# Nanobody mutations at the PTPN20 interface

The target is human tyrosine-protein phosphatase non-receptor type 20 (PTPN20).

Target sequence: IMQEFMALELKNLPGEFNSGNQPSNREKNRYRDILPYDSTRVPLGKSKDYINASYIRIVNCGEEYFYIATQGPLLSTIDDFWQMVLENNSNVIAMITREIEGGIIKCYHYWPISLKKPLELKHFRVFLENYQILQYFIIRMFQVVEKSTGTSHSVKQLQFTKWPDHGTPASADSFIKYIRYARKSHLTGPMVVHCSAGIGRTGVFLCVDVVFCAIVKNCSFNIMDIVAQMREQRSGMVQTKEQYHFCYDIVLEV

Starting nanobody: QVQLQESGGGLVQPGGSLRLSCAASGFTFSSYRMSWVRQAPGEGREWVSGISSSGGSTEYADSVKGRFTIARDNVKNTLYLLMDSLKSDDTAVYYCAKEARITDDDIPSWFDSWGQGTQVTVSS

Structure prediction before any mutation:
């Protein structure tokens, strides 16, 4: 396991980060050194505006699994985030962080605060229709209305709230249930998956989701290959050796 | 057919106590983790407490920790919630919920069965 992670860390991957490094886009990045590749970044609108987000396509056993891996939205990028979700027809957002962890802001509160008051965006209005606070995660149902047409779009957000400040969850059971629920909730577009930077916990989610889909189909899988595919499309996916080991730990519990 | 029937709700003053019960039938009660979930008027549902199938492990939401006690009687197939030091924020409909097991491959939700709920009102 550790030798595999070291091999992934040592591999040189070609790719450029010109869009994320433009002076006008630097304020749109939560972490200045964690950027999408130019070739796989998610464009916004016809002008292909910048958001710190990457398309991820993972192939295993002839099946393709499609995701958007992204950072936790900033106050200044909330409109961009919702535009991305709608333009890609995504109905699931998996959020693998609390807003504040250890006194540090990890992600801005980019959704409506209450059932009573929608979030007003430039082109959209986002309603919180209902929510359920579970032991390990929160389910939020949103209705997003485009102001110009009145067209509406349903989005389910699943916020995992029990990732520890250090390391990985002690209970793989709760995270497994979370991922299975997210996959069962998926209807359209790529799953939008984020944590704070969109590479660590996000990478674990994508890897484990692909592995579970393979298990359900009685297909083979290779965790090293899955992580290698992700890293070609967003730099540094599965950030630490502990996270990499956790991918194996989850599979062994199944 | 799974049936869960809550009882024991009512009107209490702040600082008061109530004991909720949930009668379970139609499944092997002792094989499943059980939870209490509440929903305040105009709000979403909030998990309150859970208990392991044997009763040996209990967990509580931060908002109720130290004030509520969950228990189960696997002979009588009954789940309990003892609520002490009640606050106005505890006003809600309280539901008994059966958790899906990890080995149930086709479970679409975290809780696969719910009761009809019992109203708890804490008024000052």
């Amino acid at each position: 396991i550790m030798q595999e992670f070291m091999a992934l860390e040592l591999k040189n991957l070609p790719g450029e980060f010109n869009s994320g490094n433009q002076p006008s886009n630097r304020e749109k990045n939560r972490y200045r050194d964690i950027l999408p590749y130019d070739s796989t970044r998610v464009p916004l609108g016809k002008s292909k505006d910048y958001i710190n987000a990457s398309y991820i396509r993972i192939v295993n056993c002839g099946e393709e699994y499609f995701y958007i891996a992204t950072q936790g939205p900033l106050l200044s990028t909330i409109d961009d985030f919702w535009q991305m979700v709608l333009e890609n027809n995504s109905n699931v957002i998996a959020m693998i962080t609390r807003e504040i962890e250890g006194g540090i802001i990890k992600c801005y509160h980019y959704w409506p605060i209450s059932l009573k008051k929608p979030l007003e965006l430039k082109h959209f209005r986002v309603f919180l229709e209902n929510y359920q606070i579970l032991q390990y995660f929160i389910i939020r149902m949103f209705q997003v209305v485009e102001k110009s047409t009145g067209t509406s779009h349903s989005v389910k957000q699943l916020q995992f709230t029990k990732w520890p400040d250090h390391g990985t969850p002690a209970s793989a059971d709760s995270f497994i249930k979370y991922i299975r629920y997210a996959r069962k909730s998926h209807l359209t577009g790529p799953m939008v998956v984020h944590c704070s930077a969109g590479i660590g916990r996000t990478g674990v989610f994508l890897c484990v989701d692909v592995v579970f889909c393979a298990i359900v189909k009685n297909c083979s899988f290779n965790i090293m290959d899955i992580v290698a595919q992700m890293r070609e499309q967003r730099s540094g996916m599965v950030q630490t050796k502990e996270q990499y080991h956790f991918c194996y730990d989850i599979v062994l519990e199944v | 057919q799974v049936q869960l029937q809550e009882s024991g709700g009512g009107l209490v003053q702040p600082g008061g106590s109530l004991r909720l019960s949930c009668a379970a039938s139609g499944f092997t009660f002792s094989s499943y983790r059980m939870s209490w979930v509440r929903q305040a008027p105009g709000e979403g549902r909030e998990w309150v407490s859970g208990i392991s199938s044997s009763g040996g492990s209990t967990e509580y939401a931060d908002s109720v920790k130290g004030r509520f006690t969950i228990a189960r009687d696997n002979v009588k197939n009954t789940l309990y919630l003892l609520m002490d030091s009640l606050k106005s924020d505890d006003t809600a409909v309280y539901y008994c919920a059966k958790e899906a097991r990890i080995t149930d491959d086709d479970i679409p939700s975290w809780f696969d069965s719910w009761g009809q709920g019992t109203q708890v009102t804490v008024s000052s």

Every structure and every effect on binding described here is a computed prediction, not a measurement.

## CDR3 position 104

The first mutant has glutamine in place of Asp104 in the nanobody's CDR3 (numbering is sequential along each chain). It comes out far behind the starting design, our initial baseline, in the prediction. Asp104 has no stable contact with the target, and with glutamine the nanobody cannot be placed reliably, so no particular lost interaction explains the drop.

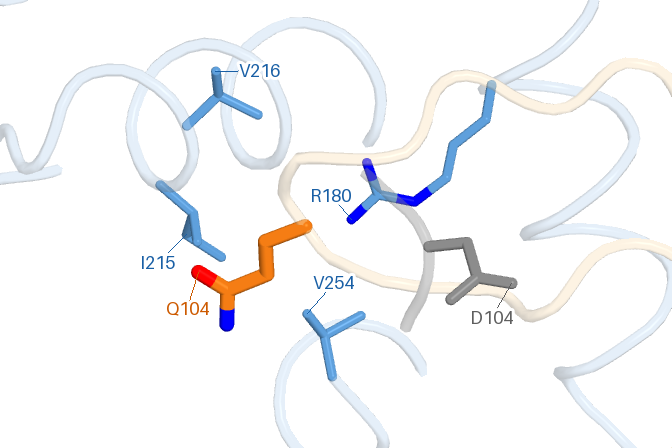
Glutamine (orange) in place of Asp104 (gray), with the old binder overlaid on the new pose and target Arg180, Ile215, Val216 and Val254 in blue. Here and below, any dashes link polar atoms that lie close in one sampled model; some don't hold up in repeat predictions, and the text doesn't count them.

With histidine in place of Asp104, the nanobody is predicted to bind much more weakly than the baseline. The pose is again too uncertain to interpret. Evidently, removing the negative charge here is not enough to help.

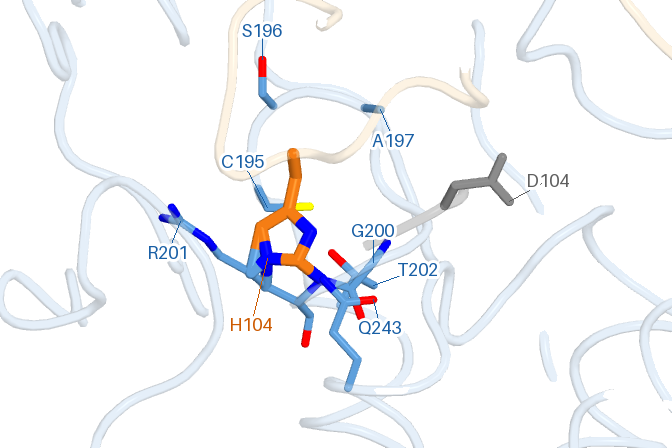
Histidine in place of Asp104, with the old binder overlaid on the new pose and target residues including Cys195, Ser196 and Arg201.

Leucine in place of Asp104 comes out ahead in the prediction and becomes the baseline. Unlike the aspartate, it rests against target Phe212 and Val254. Nearby, binder Ile102 gains contact with target Lys177 and loses a backbone hydrogen bond to Arg180. The likely benefit is that leucine covers a hydrophobic patch poorly suited to the more polar aspartate, glutamine and histidine.

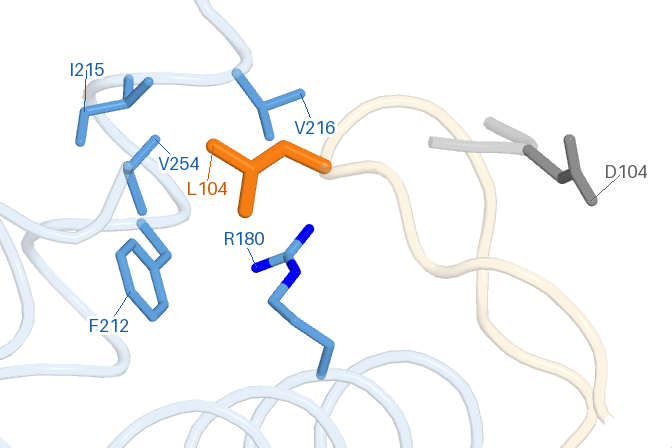
Leucine in place of Asp104, with the old binder overlaid on the new pose and target Arg180, Phe212, Ile215, Val216 and Val254.

## Around target Gln135 and the helices

Glutamine in place of Glu59, in CDR2, leaves predicted binding about the same, so Glu59 stays. The glutamate only grazes target Gln135 in this baseline, whereas glutamine sits against it. In CDR3, Ile107 and Pro108 gain backbone hydrogen bonds to target Lys184, but Ile102 leaves target Ile176, and Leu104 leaves target Phe212 and Val254. These gains and losses may cancel.

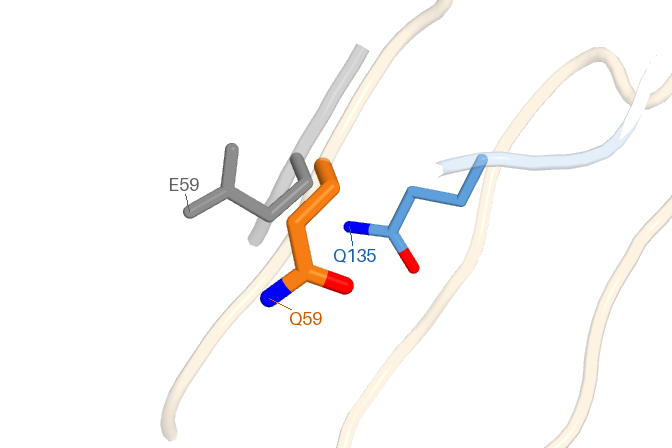
Glutamine in place of Glu59, beside target Gln135.

Tryptophan in place of Ile102, in CDR3, is predicted to bind much more tightly and is carried forward. Isoleucine touches target Ile176 and Lys177, and tryptophan keeps both while also reaching Arg180. Lysine and arginine have long hydrocarbon stems beneath their charged tips, so a broad indole ring plausibly covers this helical surface better.

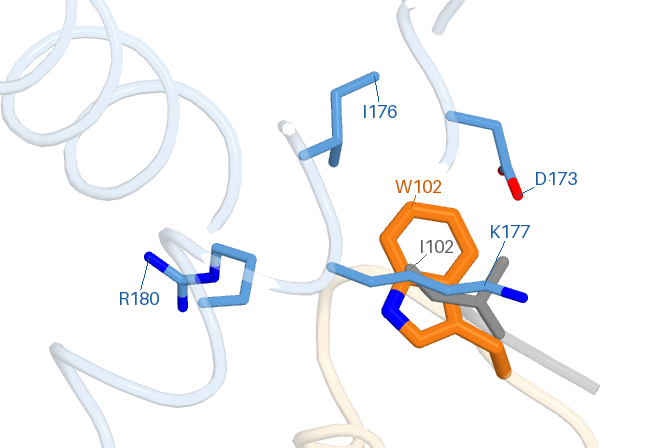
Tryptophan in place of Ile102, with target Asp173, Ile176, Lys177 and Arg180.

The next mutant combines aspartate in place of Glu59 with phenylalanine in place of Asp105, in CDR3. It edges slightly ahead in the prediction, and both mutations join the baseline. Asp59 hydrogen-bonds to target Gln135, which the glutamate was only resting against. Phe105 settles onto target Val216, a nonpolar residue that Asp105 scarcely reached. Both changes make chemical sense, but their contributions cannot be separated.

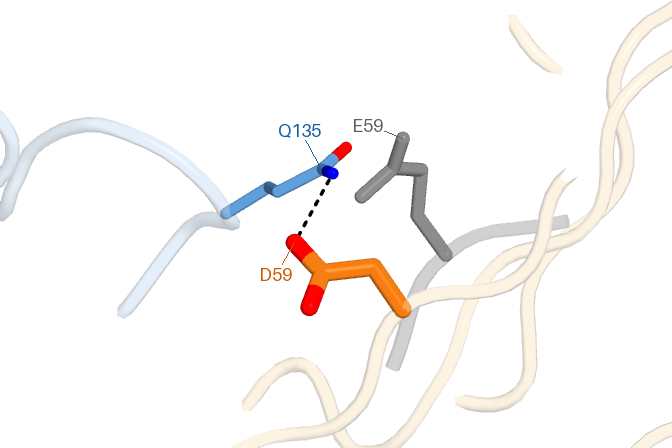
Aspartate in place of Glu59, beside target Gln135.

## CDR3 positions 107 and 109

Tryptophan in place of Ile107 comes out level with the baseline in the prediction and is not kept. Isoleucine lies against target Arg180 and Tyr181, while tryptophan lies against Lys177 and Tyr181. Binder Leu104 picks up target Ile215, and Pro108 gains a backbone hydrogen bond to target Lys184. However, the hydrogen bonds from binder Arg33 to target Gln135 and from Leu104 to target Arg180 disappear. The extra bulk seems only to redistribute contacts.

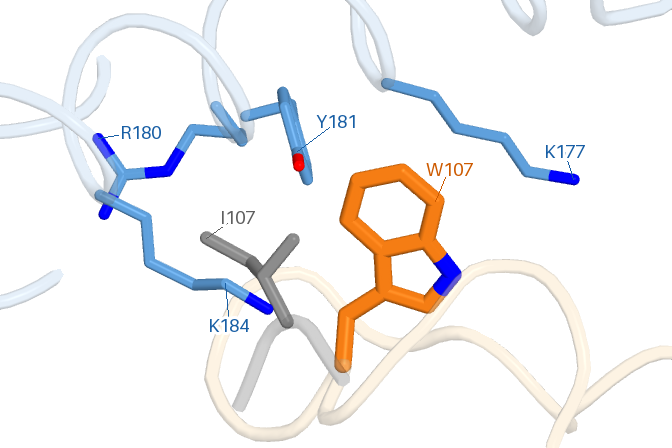
Tryptophan in place of Ile107, with target Lys177, Arg180, Tyr181 and Lys184.

Putting methionine in place of Ser109 makes no appreciable difference to predicted binding, and the baseline stands. Neither residue touches the target consistently. Binder Arg33 loses its hydrogen bond to target Gln135, apparently at little cost.

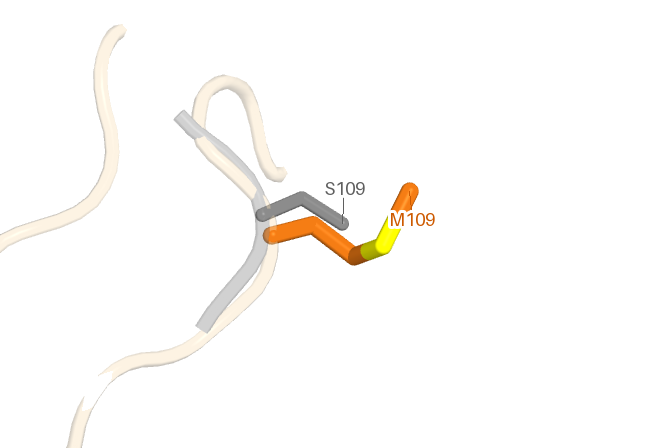
Methionine in place of Ser109, with no target residue near enough to show.

With proline in place of Ser109, the nanobody is predicted to bind more tightly, and this becomes the baseline. Proline has no lasting target contact either, so the contacts do not explain the gain. One possibility is that its ring, which restricts the backbone as serine and methionine cannot, holds CDR3 in a shape suited to binding.

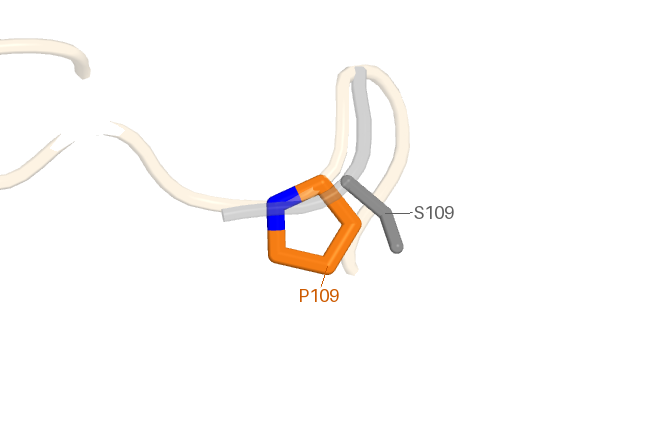
Proline in place of Ser109, with no target residue near enough to show.

## Around target Asp173, Lys177 and Lys184

Aspartate in place of Trp102 falls far behind in the prediction, so tryptophan stays. The ring's contacts with target Ile176 and Lys177 vanish, and the new carboxylate sits near the negatively charged target Asp173. Binder Leu104, Phe105 and Ile107 also lose their packing against target Arg180, Val216 and Tyr181, respectively. New backbone hydrogen bonds from Thr103 and Asp106 to target Arg180, and a contact between Trp110 and target Tyr181, do not compensate. Lost nonpolar coverage and charge repulsion probably both contribute.

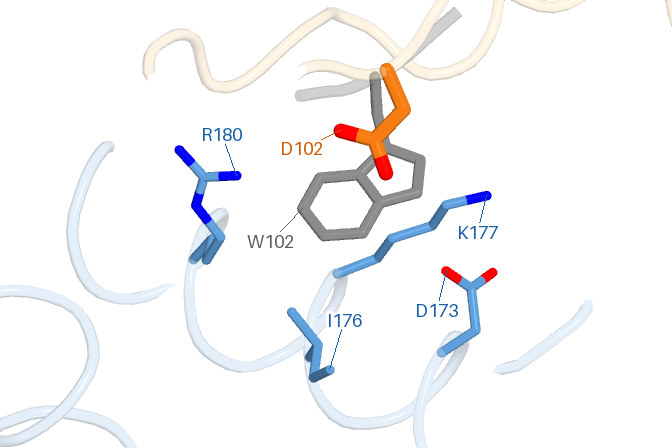
Aspartate in place of Trp102, with target Asp173, Ile176, Lys177 and Arg180.

Methionine in place of Arg33, in CDR1, comes together with leucine in place of Glu99, in CDR3. This mutant is predicted to bind far more weakly and is dropped. In the baseline, Arg33 hydrogen-bonds to target Gln135 while lying close to the like charge of Lys177, and Glu99 just brushes Gln135. The mutant has no dependable pose to compare. Two nonpolar side chains may suit this polar spot poorly, but neither can be blamed individually.

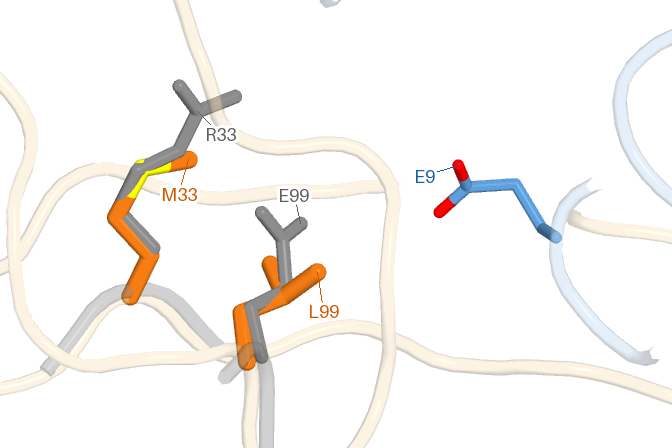
Methionine in place of Arg33 and leucine in place of Glu99, with the old binder overlaid on the new pose and target Glu9.

Glutamate in place of Ile107 puts the nanobody far behind in the prediction, and isoleucine is retained. Isoleucine spans target Arg180, Tyr181 and Lys184, with a backbone hydrogen bond to Lys184. Glutamate contacts only Lys184, forming a salt bridge. Binder Thr103 and Asp106 gain backbone hydrogen bonds to target Arg180, and Pro108 meets target Tyr181. Farther off, framework Arg45 loses its backbone pairing with target Tyr131, while Trp110 and Phe111 lose target Tyr136 and Leu134, respectively. A salt bridge appears to be a poor exchange for broad packing here.

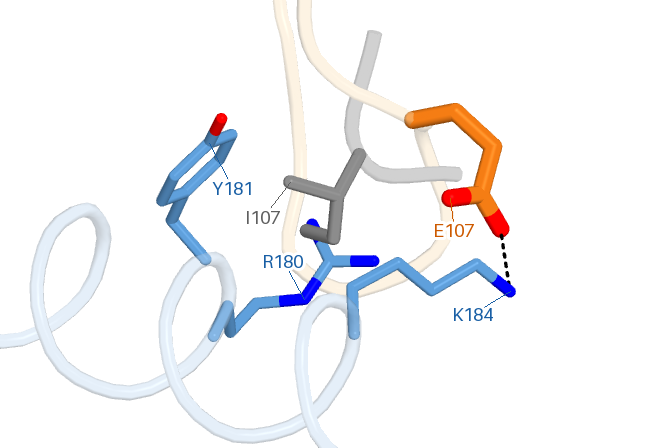
Glutamate in place of Ile107, with target Arg180, Tyr181 and Lys184.

## Around target Leu134, Phe137 and Tyr181

Lysine in place of Arg33, paired with tyrosine in place of CDR3's Trp110, is predicted to bind slightly more tightly. Both are carried forward. Lys33 keeps the hydrogen bond to target Gln135 without arginine's close approach to Lys177. Tyr110 retains tryptophan's contacts with target Leu134 and Phe137, but exchanges Tyr136 and Lys177 for packing and a backbone hydrogen bond with Tyr181. Binder Pro108 also gains a backbone hydrogen bond to that tyrosine. The small gain could reflect less repulsion, a better aromatic fit, or both.

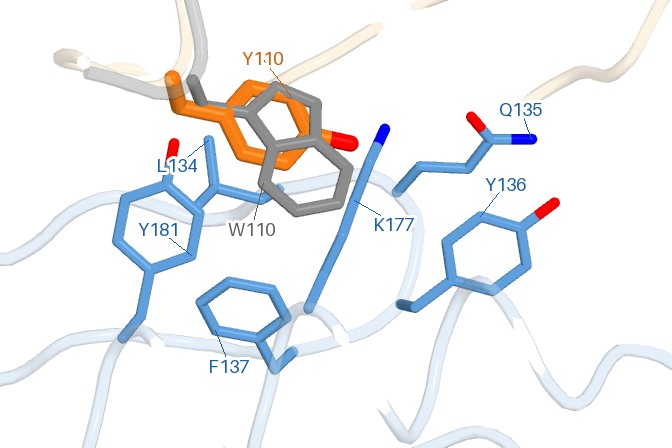
Tyrosine in place of Trp110, with target Leu134, Gln135, Tyr136, Phe137, Lys177 and Tyr181.

A mutant with lysine in place of Phe105 and leucine in place of Tyr110 comes out far behind in the prediction, and neither mutation is kept. Lys105 hardly reaches target Val216, where phenylalanine rested. Leu110 still touches target Leu134 and Phe137 but loses Tyr181. Binder Ile107 also loses that tyrosine, along with its backbone hydrogen bond to target Lys184. Binder Lys33 trades target Gln135 for a salt bridge with Asp173, close to the like-charged Lys177. Losing either aromatic ring could account for the result.

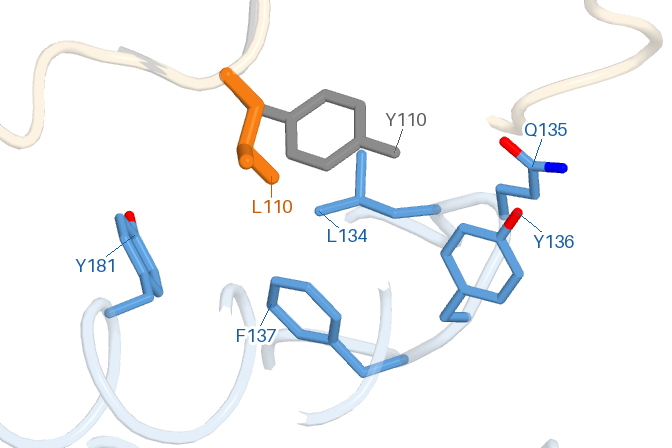
Leucine in place of Tyr110, with target Leu134, Gln135, Tyr136, Phe137 and Tyr181.

With tryptophan in place of Pro108, in CDR3, predicted binding is essentially unchanged, so proline stays. Proline's backbone hydrogen bond to target Tyr181 gives way to packing against Tyr181 and Lys184. Binder Asp106 gains a salt bridge to target Lys184, Ile107 reaches target Lys177, and Tyr110 reaches target Tyr136. In return, Ile107 loses its backbone hydrogen bond to target Lys184, and Tyr110 lets go of target Tyr181. This looks like an even trade.

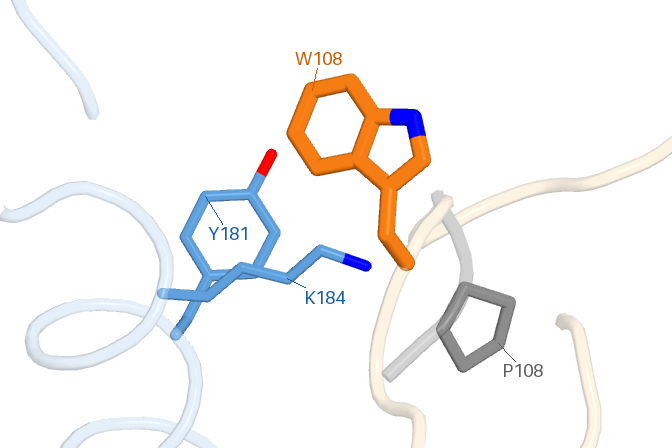
Tryptophan in place of Pro108, with target Tyr181 and Lys184.

## The whole interface

The best design overall carries Lys33, Asp59, Trp102, Leu104, Phe105, Pro109 and Tyr110. It is predicted to bind much more tightly than the starting nanobody, and its interface is modelled with confidence.

Its sequence: QVQLQESGGGLVQPGGSLRLSCAASGFTFSSYKMSWVRQAPGEGREWVSGISSSGGSTDYADSVKGRFTIARDNVKNTLYLLMDSLKSDDTAVYYCAKEARWTLFDIPPYFDSWGQGTQVTVSS

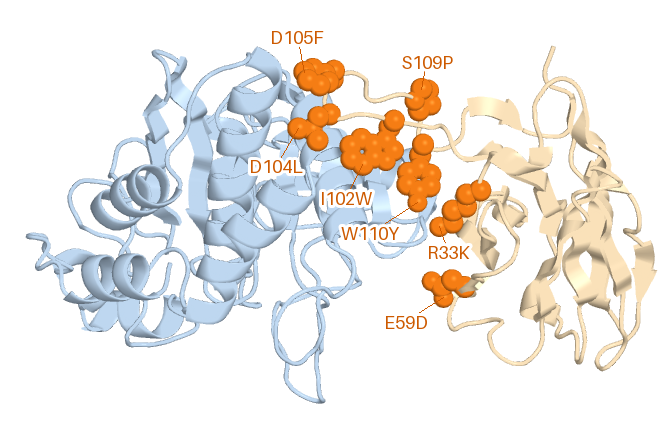
The whole complex, with the target in pale blue, the nanobody in pale orange and the side chains that differ from the start as orange spheres.

The predictions favor a nanobody that pairs its framework with a target strand and lays a largely hydrophobic CDR3 across the helices. Framework Arg45 and Trp47 make backbone-to-backbone hydrogen bonds with the strand at target Tyr131 and Ile133, supported by binder Glu43, Gly44 and Glu46. These positions are never varied, so their side-chain preferences remain open.

In CDR3, the favored residues are tryptophan at 102 over target Ile176 and Lys177, leucine at 104 against target Phe212 and Val254, and a nonpolar side chain at 107 beside target Tyr181. Proline is preferred at 109, perhaps for loop shape. Aromatic rings at 105, on target Val216, and at 110, among target Leu134, Phe137 and Tyr181, also fit, although that evidence comes only from paired mutations. The best design keeps polar partners as well: Lys33 and Asp59 hydrogen-bond to target Gln135, and Glu99 forms a salt bridge with target Lys177.

The predictions disfavor glutamine or histidine at 104, the nonpolar pair at 33 and 99, and lysine at 105 combined with leucine at 110. Tryptophan at 107 or 108 adds bulk without predicted benefit. Aspartate at 102 and glutamate at 107 are strongly disfavored despite the nearby lysines and arginine, which suggests that these positions do better covering the target helix's nonpolar surface than pairing with its charges.